# Mutating a minibinder against a DUF4176 protein

The target was a DUF4176 domain-containing protein from Lactobacillales.

Target sequence: MSKILPIGSIVYLNKGNQKLMILNRGVTIHQNKQDVLFDYSAAIYPMGLNPDQLFYFNHEDVDRIVFKGYSDEEEDRFVELYLQWLEENKEKVVKGRTK

Starting binder sequence: GRRRAERRLAALLRRYGLSEETVEAALRLVRRYYGDPHFRAALENALSFASPPDFPRAYGYQLYNNVVLAAIEARNR

Structure prediction before any mutation:
């Protein structure tokens, strides 16, 4: 089962060597002349939010989970709703690609 | 249009218990960037995603943060 990571999770990407801390899930941005959705936005750990150094990626781009964020029943419900929203809107929403 | 998007955003943020100051901050971002079609697309996705009536209340700041991220991206364009 693909499991969307909680806020606060710290990861490395397949093509990256920096720890990234997940800050938001389900984020639409404009990229390569297209509005696309990413599972995550993140900042460099431990710097935190920096508008000039935001990272956007999907669960499939995660290479290693250094730390999995706190998860409870509300987090489980959030993930259910997110995945349901993706499925219901799959004809309209284009998932982005990390280069 | 913009006024409908503002009403939807305000209603959801209030449902989630965000302060009137925070609601107004979000609405200012919408007023400033609604002319950008890419901001509009991001805003609509964020509103749609946060719309279910059982969306966890503690996660209401995700809607606000997604509006902020959309505004940052619009500013940087």
């Amino acid at each position: 089962m693909s499991k969307i990571l909680p806020i606060g999770s710290i990861v490395y990407l397949n093509k990256g060597n920096q720890k990234l801390m997940i800050l938001n899930r389900g984020v639409t941005i404009h990229q390569n002349k297209q509005d696309v959705l990413f599972d995550y936005s993140a900042a460099i750990y431990p710097m935190g939010l920096n508008p000039d150094q935001l990272f956007y990626f999907n669960h499939e781009d995660v290479d290693r989970i250094v730390f999995k964020g706190y998860s409870d029943e509300e987090e489980d419900r959030f993930v259910e709703l997110y995945l349901q929203w993706l499925e219901e809107n799959k004809e309209k929403v284009v998932k982005g690609r990390t280069k | 249009g913009r006024r409908r998007a503002e009403r939807r955003l305000a209603a959801l943020l209030r449902r989630y218990g965000l302060s009137e100051e925070t609601v107004e901050a979000a609405l200012r971002l919408v007023r400033r960037y609604y002319g950008d079609p890419h901001f509009r697309a991001a805003l609509e996705n964020a509103l749609s995603f946060a719309s279910p009536p059982d969306f966890p209340r503690a996660y209401g700041y995700q809607l606000y943060n997604n509006v902020v991220l959309a505004a940052i991206e619009a500013r940087n364009r």

All structures and binding effects described here were predicted by computation, and none was measured.

## Q62->M

Variant Q62->M had far lower predicted affinity than the template, meaning the best design so far, here the starting binder. In binder helix 4, Q62 had hydrogen-bonded to the backbone of target R25 and packed against target F78. The methionine variant could not be placed reliably on the target, suggesting that this position needed a polar tip.

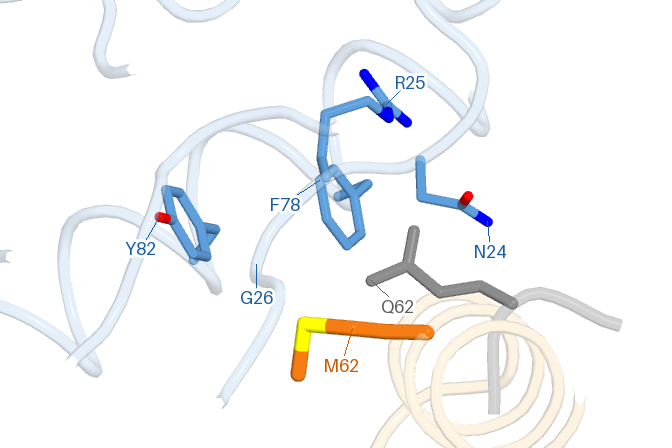
Q62->M beside target N24, R25, G26, F78 and Y82, with the old side chain gray, the new one orange and target residues blue. Only one of the repeated predictions is pictured each time, with dashes for its possible hydrogen bonds; the text goes by what most predictions agree on, which may be fewer bonds.

## P52->R

Incorporating P52->R was predicted to boost affinity. In the binder loop following helix 3, proline had rested against target L81. Arginine reached other partners on that target helix, hydrogen-bonding to Q84, lying against W85 and forming a salt bridge with E88. Its long stem and charged tip probably suited this mixed aromatic and polar surface. This variant became the template.

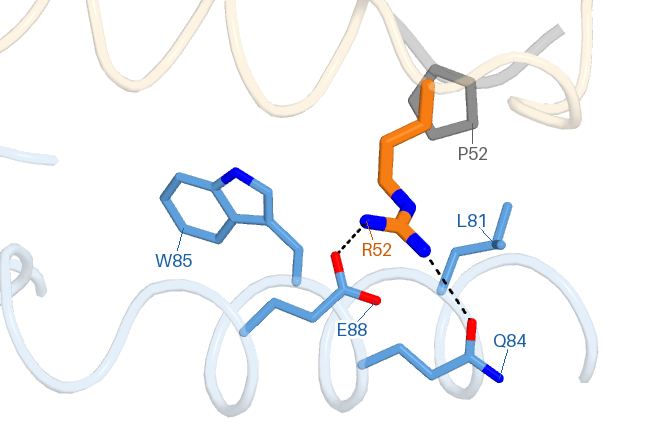
P52->R with target L81, Q84, W85 and E88.

## N65->D

Computationally, the binder carrying N65->D bound much less favorably than the template, and the mutation was dropped. N65, in binder helix 4, had hydrogen-bonded to target N24, whereas aspartate hardly reached it. Asparagine can both donate and accept hydrogen bonds, so exchanging it for a charged acceptor may have spoiled the pairing.

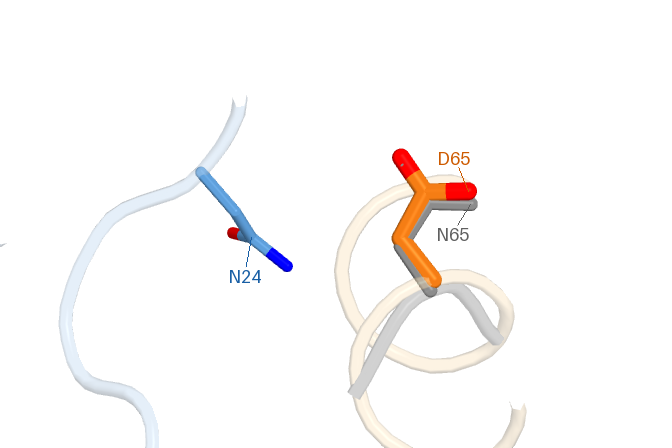
N65->D with target N24.

## F49->Y

Variant F49->Y fell far below the template in predicted affinity. From binder helix 3, F49 had nestled among target F78, L81, Y82 and W85. Tyrosine kept the aromatic neighbors but lost L81, and its hydroxyl gained no hydrogen bond to the target. An unpaired polar group was probably costly in this hydrophobic patch, and phenylalanine stayed.

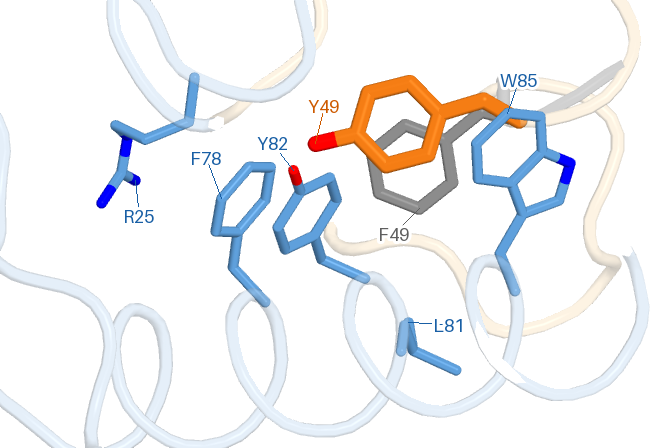
F49->Y with target R25, F78, L81, Y82 and W85.

## S48->H

Incorporating S48->H was predicted to reduce affinity, so serine was retained. S48, in binder helix 3, had both hydrogen-bonded to target W85 and sat snugly against it. Histidine preserved the bond but not the packing, perhaps because its ring fitted less well beside the tryptophan.

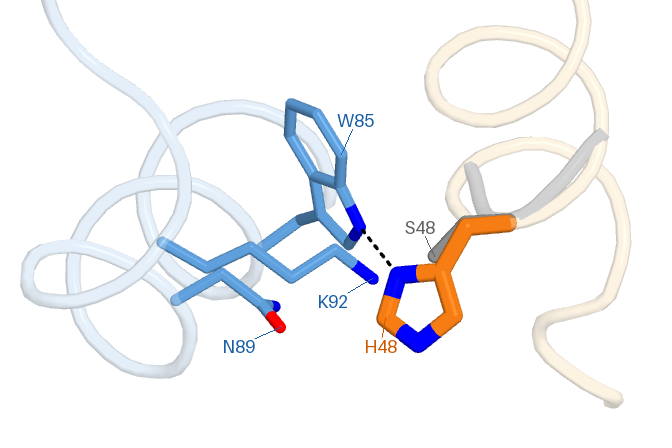
S48->H with target W85, N89 and K92.

## A41->Y

In the computation, the binder carrying A41->Y bound far more weakly than the template, which was kept. A41, in binder helix 3, had lain against target D35. Tyrosine held that contact, touched target T28 and hydrogen-bonded to the backbone of target K92. Meanwhile, binder D54 and P56 lost contact with target L81. The bulky ring may have shifted the binder, although the contacts did not clearly explain so large a penalty.

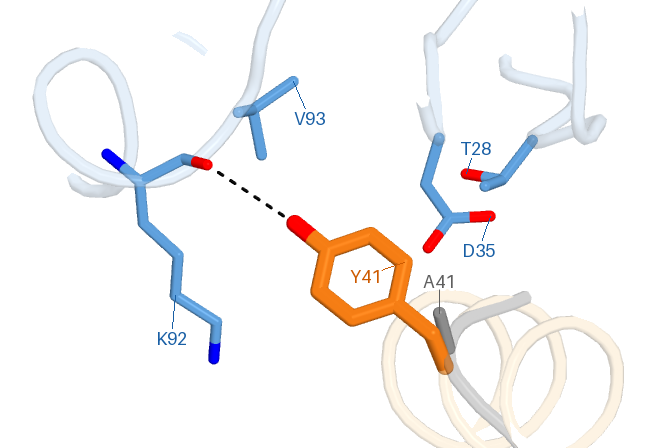
A41->Y with target T28, D35, K92 and V93.

## Y61->F

Variant Y61->F showed lower predicted affinity than the template and was set aside. Y61, in binder helix 4, had leaned on target I7, while phenylalanine made no lasting contact with the target. The hydroxyl may have supplied reach or helped position the ring, though it had no evident hydrogen-bond partner on the target.

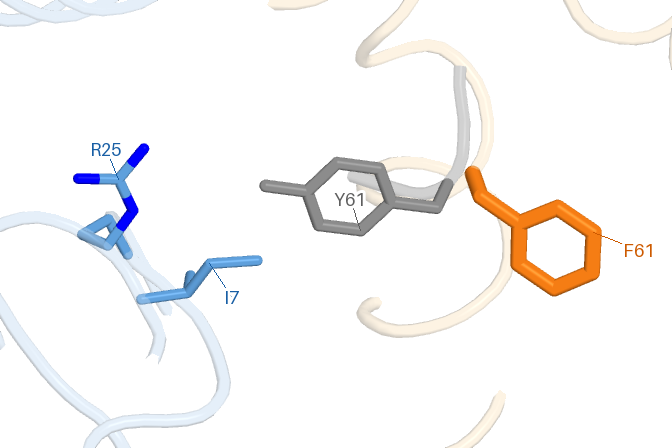
Y61->F with target I7 and R25.

## E73->V

Incorporating E73->V was predicted to reduce affinity sharply. Late in binder helix 4, E73 had packed against the target's strand residues I29 and Y56 and hydrogen-bonded to Y56. Valine touched only I29. Being short and nonpolar, it probably could not replace glutamate's reach to the tyrosine, and a new bond from binder N76 to the backbone of target P51 did not compensate. Glutamate remained.

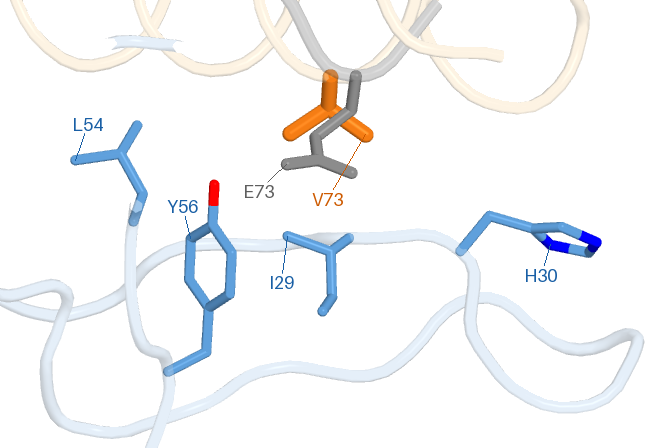
E73->V with target I29, H30, L54 and Y56.

## Y59->F

Computationally, the binder carrying Y59->F bound unfavorably compared with the template, and tyrosine was kept. Y59, in binder helix 4, had packed against target E74 and F78 and hydrogen-bonded to both the backbone and side chain of target E75. Phenylalanine lay against all of these residues but could not form the bonds, pointing to the hydroxyl as the missing ingredient.

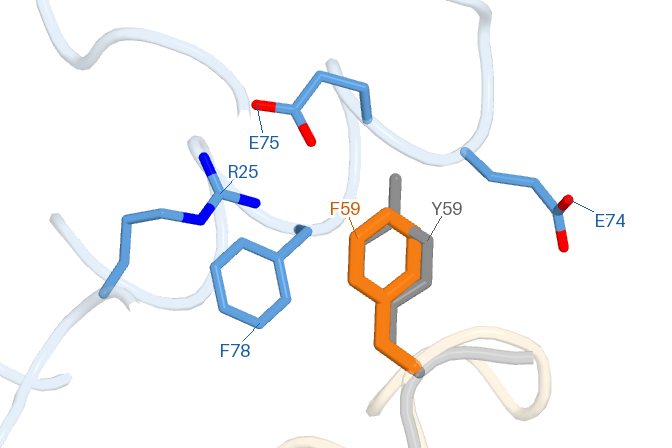
Y59->F with target R25, E74, E75 and F78.

## Y59->R

Variant Y59->R had lower predicted affinity than the template and was discarded. Arginine kept contact with target F78 and formed salt bridges with target D72 and E75, but it also brought its positive charge close to target R25. Repulsion may have offset the attraction. Like phenylalanine, arginine lacked the bond to the E75 backbone, which may have mattered in both cases.

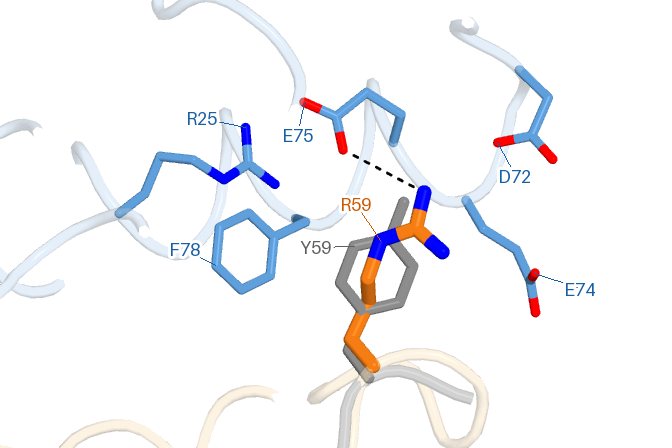
Y59->R with target R25, D72, E74, E75 and F78.

## R77->A

Incorporating R77->A was predicted to weaken binding, so the template stood. The binder's C-terminal R77 had rested against target H30, and alanine had no persistent partner on the target. Even at the end of the chain, a long side chain apparently contributed useful packing.

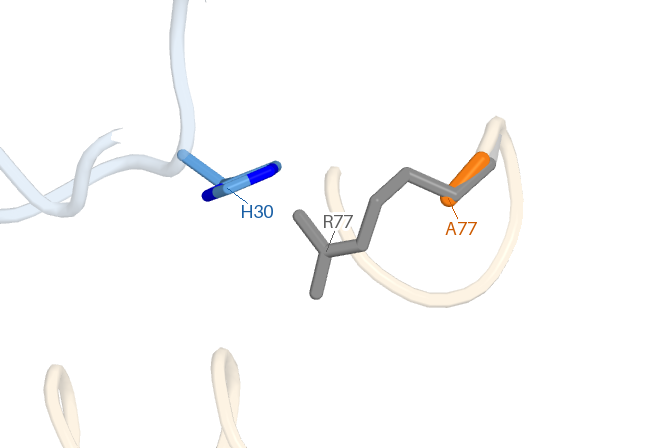
Binder R77->A with target H30.

## Q62->E

Computationally, the binder carrying Q62->E bound favorably compared with the template. Glutamate preserved glutamine's hydrogen bond to the backbone of target R25 and its contact with target F78. It added a salt bridge with R25 and packing against target I7 and N24. Unlike methionine, it kept a polar tip on a glutamine-like shape, and its complementary charge probably explained the gain. The template now carried P52->R and Q62->E.

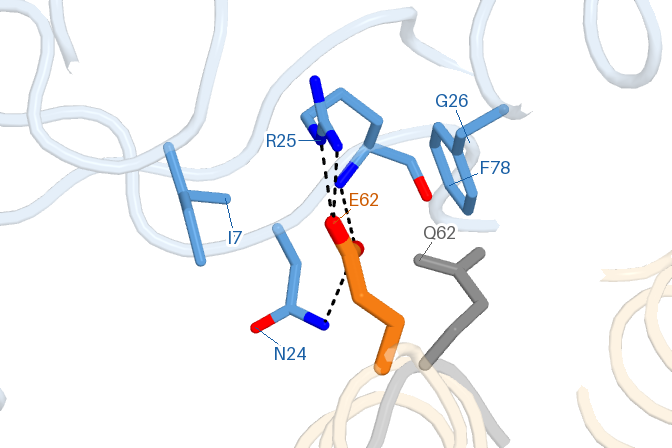
Q62->E with target I7, N24, R25, G26 and F78.

## H38->D

Variant H38->D had lower predicted affinity than the template and was not adopted. H38, in binder helix 3, had packed against and hydrogen-bonded to both H30 and D35 of the target. Aspartate kept the packing and the H30 bond, but the D35 bond gave way to a close approach of negative charges, a likely source of the loss.

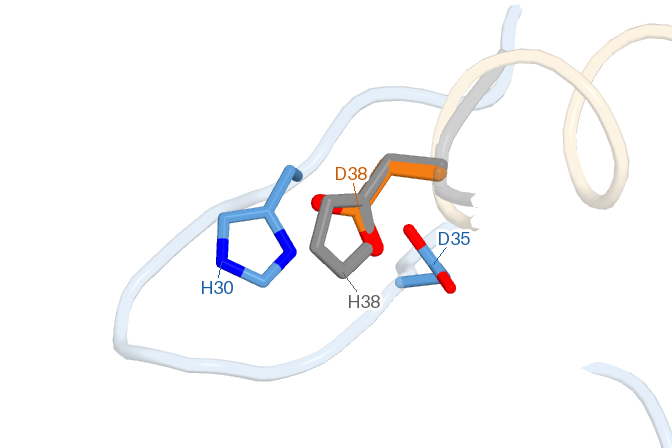
H38->D with target H30 and D35.

## N45->L

Incorporating N45->L was predicted to reduce affinity greatly, so asparagine stayed. N45, in binder helix 3, had hydrogen-bonded to target T28 while touching target W85. The leucine variant yielded no trustworthy bound arrangement, leaving its contacts uncertain. Leucine is similar in size but has no amide, which suggested that the T28 bond helped anchor the helix.

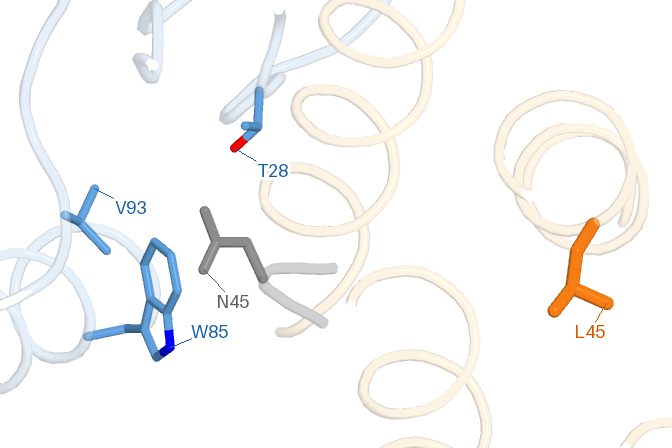
N45->L laid onto the earlier design's pose, with target T28, W85 and V93.

## H38->R

In the computation, the binder carrying H38->R bound far less favorably than the template, and histidine was retained. Arginine touched target H30 but lost histidine's hydrogen bonds to H30 and D35, and no salt bridge with target D35 appeared. Since neither charge helped, this site seemed to depend on histidine's compact bridging geometry.

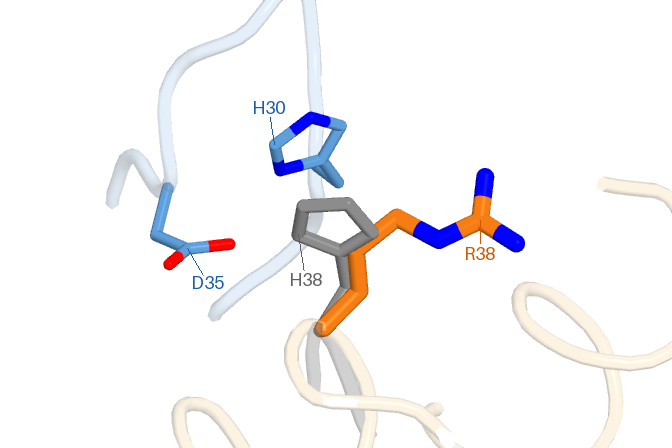
H38->R with target H30 and D35.

## L69->R

Variant L69->R had higher predicted affinity than the template. In binder helix 4, leucine had packed against target N24, V27 and L54. Arginine kept V27, gave up the others, and instead lay against target Y56 while hydrogen-bonding to it and to the backbone of target T28. Its stem probably preserved enough packing while its tip satisfied polar groups along these strands. This variant became the template.

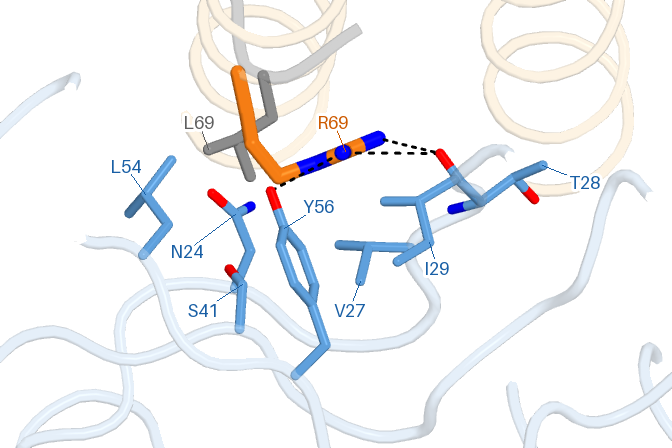
L69->R with target N24, V27, T28, I29, S41, L54 and Y56.

## The final design

The best design overall combined P52->R, Q62->E and L69->R. Its interface was modelled with confidence, and its predicted binding was far better than that of the starting binder.

Final binder sequence: GRRRAERRLAALLRRYGLSEETVEAALRLVRRYYGDPHFRAALENALSFASRPDFPRAYGYELYNNVVRAAIEARNR

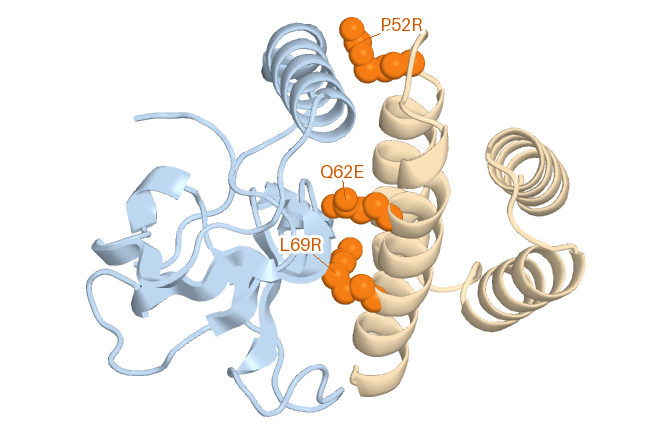
The whole final complex, with the target pale blue, the binder pale orange and side chains that differ from the start as orange spheres.

## What this target wants from a binder

Along the target's helical surface, the predictions favored binder F49 in the F78, L81, Y82 and W85 patch, a small polar S48 beside W85, and R52 reaching Q84 and E88. Binder position 59 preferred tyrosine, with its ring on target F78 and its hydroxyl at target E75.

Around the target's strands, the predictions favored well-placed polar groups: binder E62 paired with target R25, N45 with T28, H38 with H30 and D35, and both R69 and E73 with Y56. They also favored keeping the binder's small A41, Y61, terminal R77 and neutral N65, although N65's bond to target N24 did not persist in the final design.

The changes to avoid, according to the predictions, were nonpolar replacements for hydrogen-bonding residues at binder positions 45, 59, 62 and 73, a hydroxyl at 49, and bulky rings at 41 or 48. Added charge was favored where it found a partner, but not beside a like charge or at the expense of histidine's bridge at 38.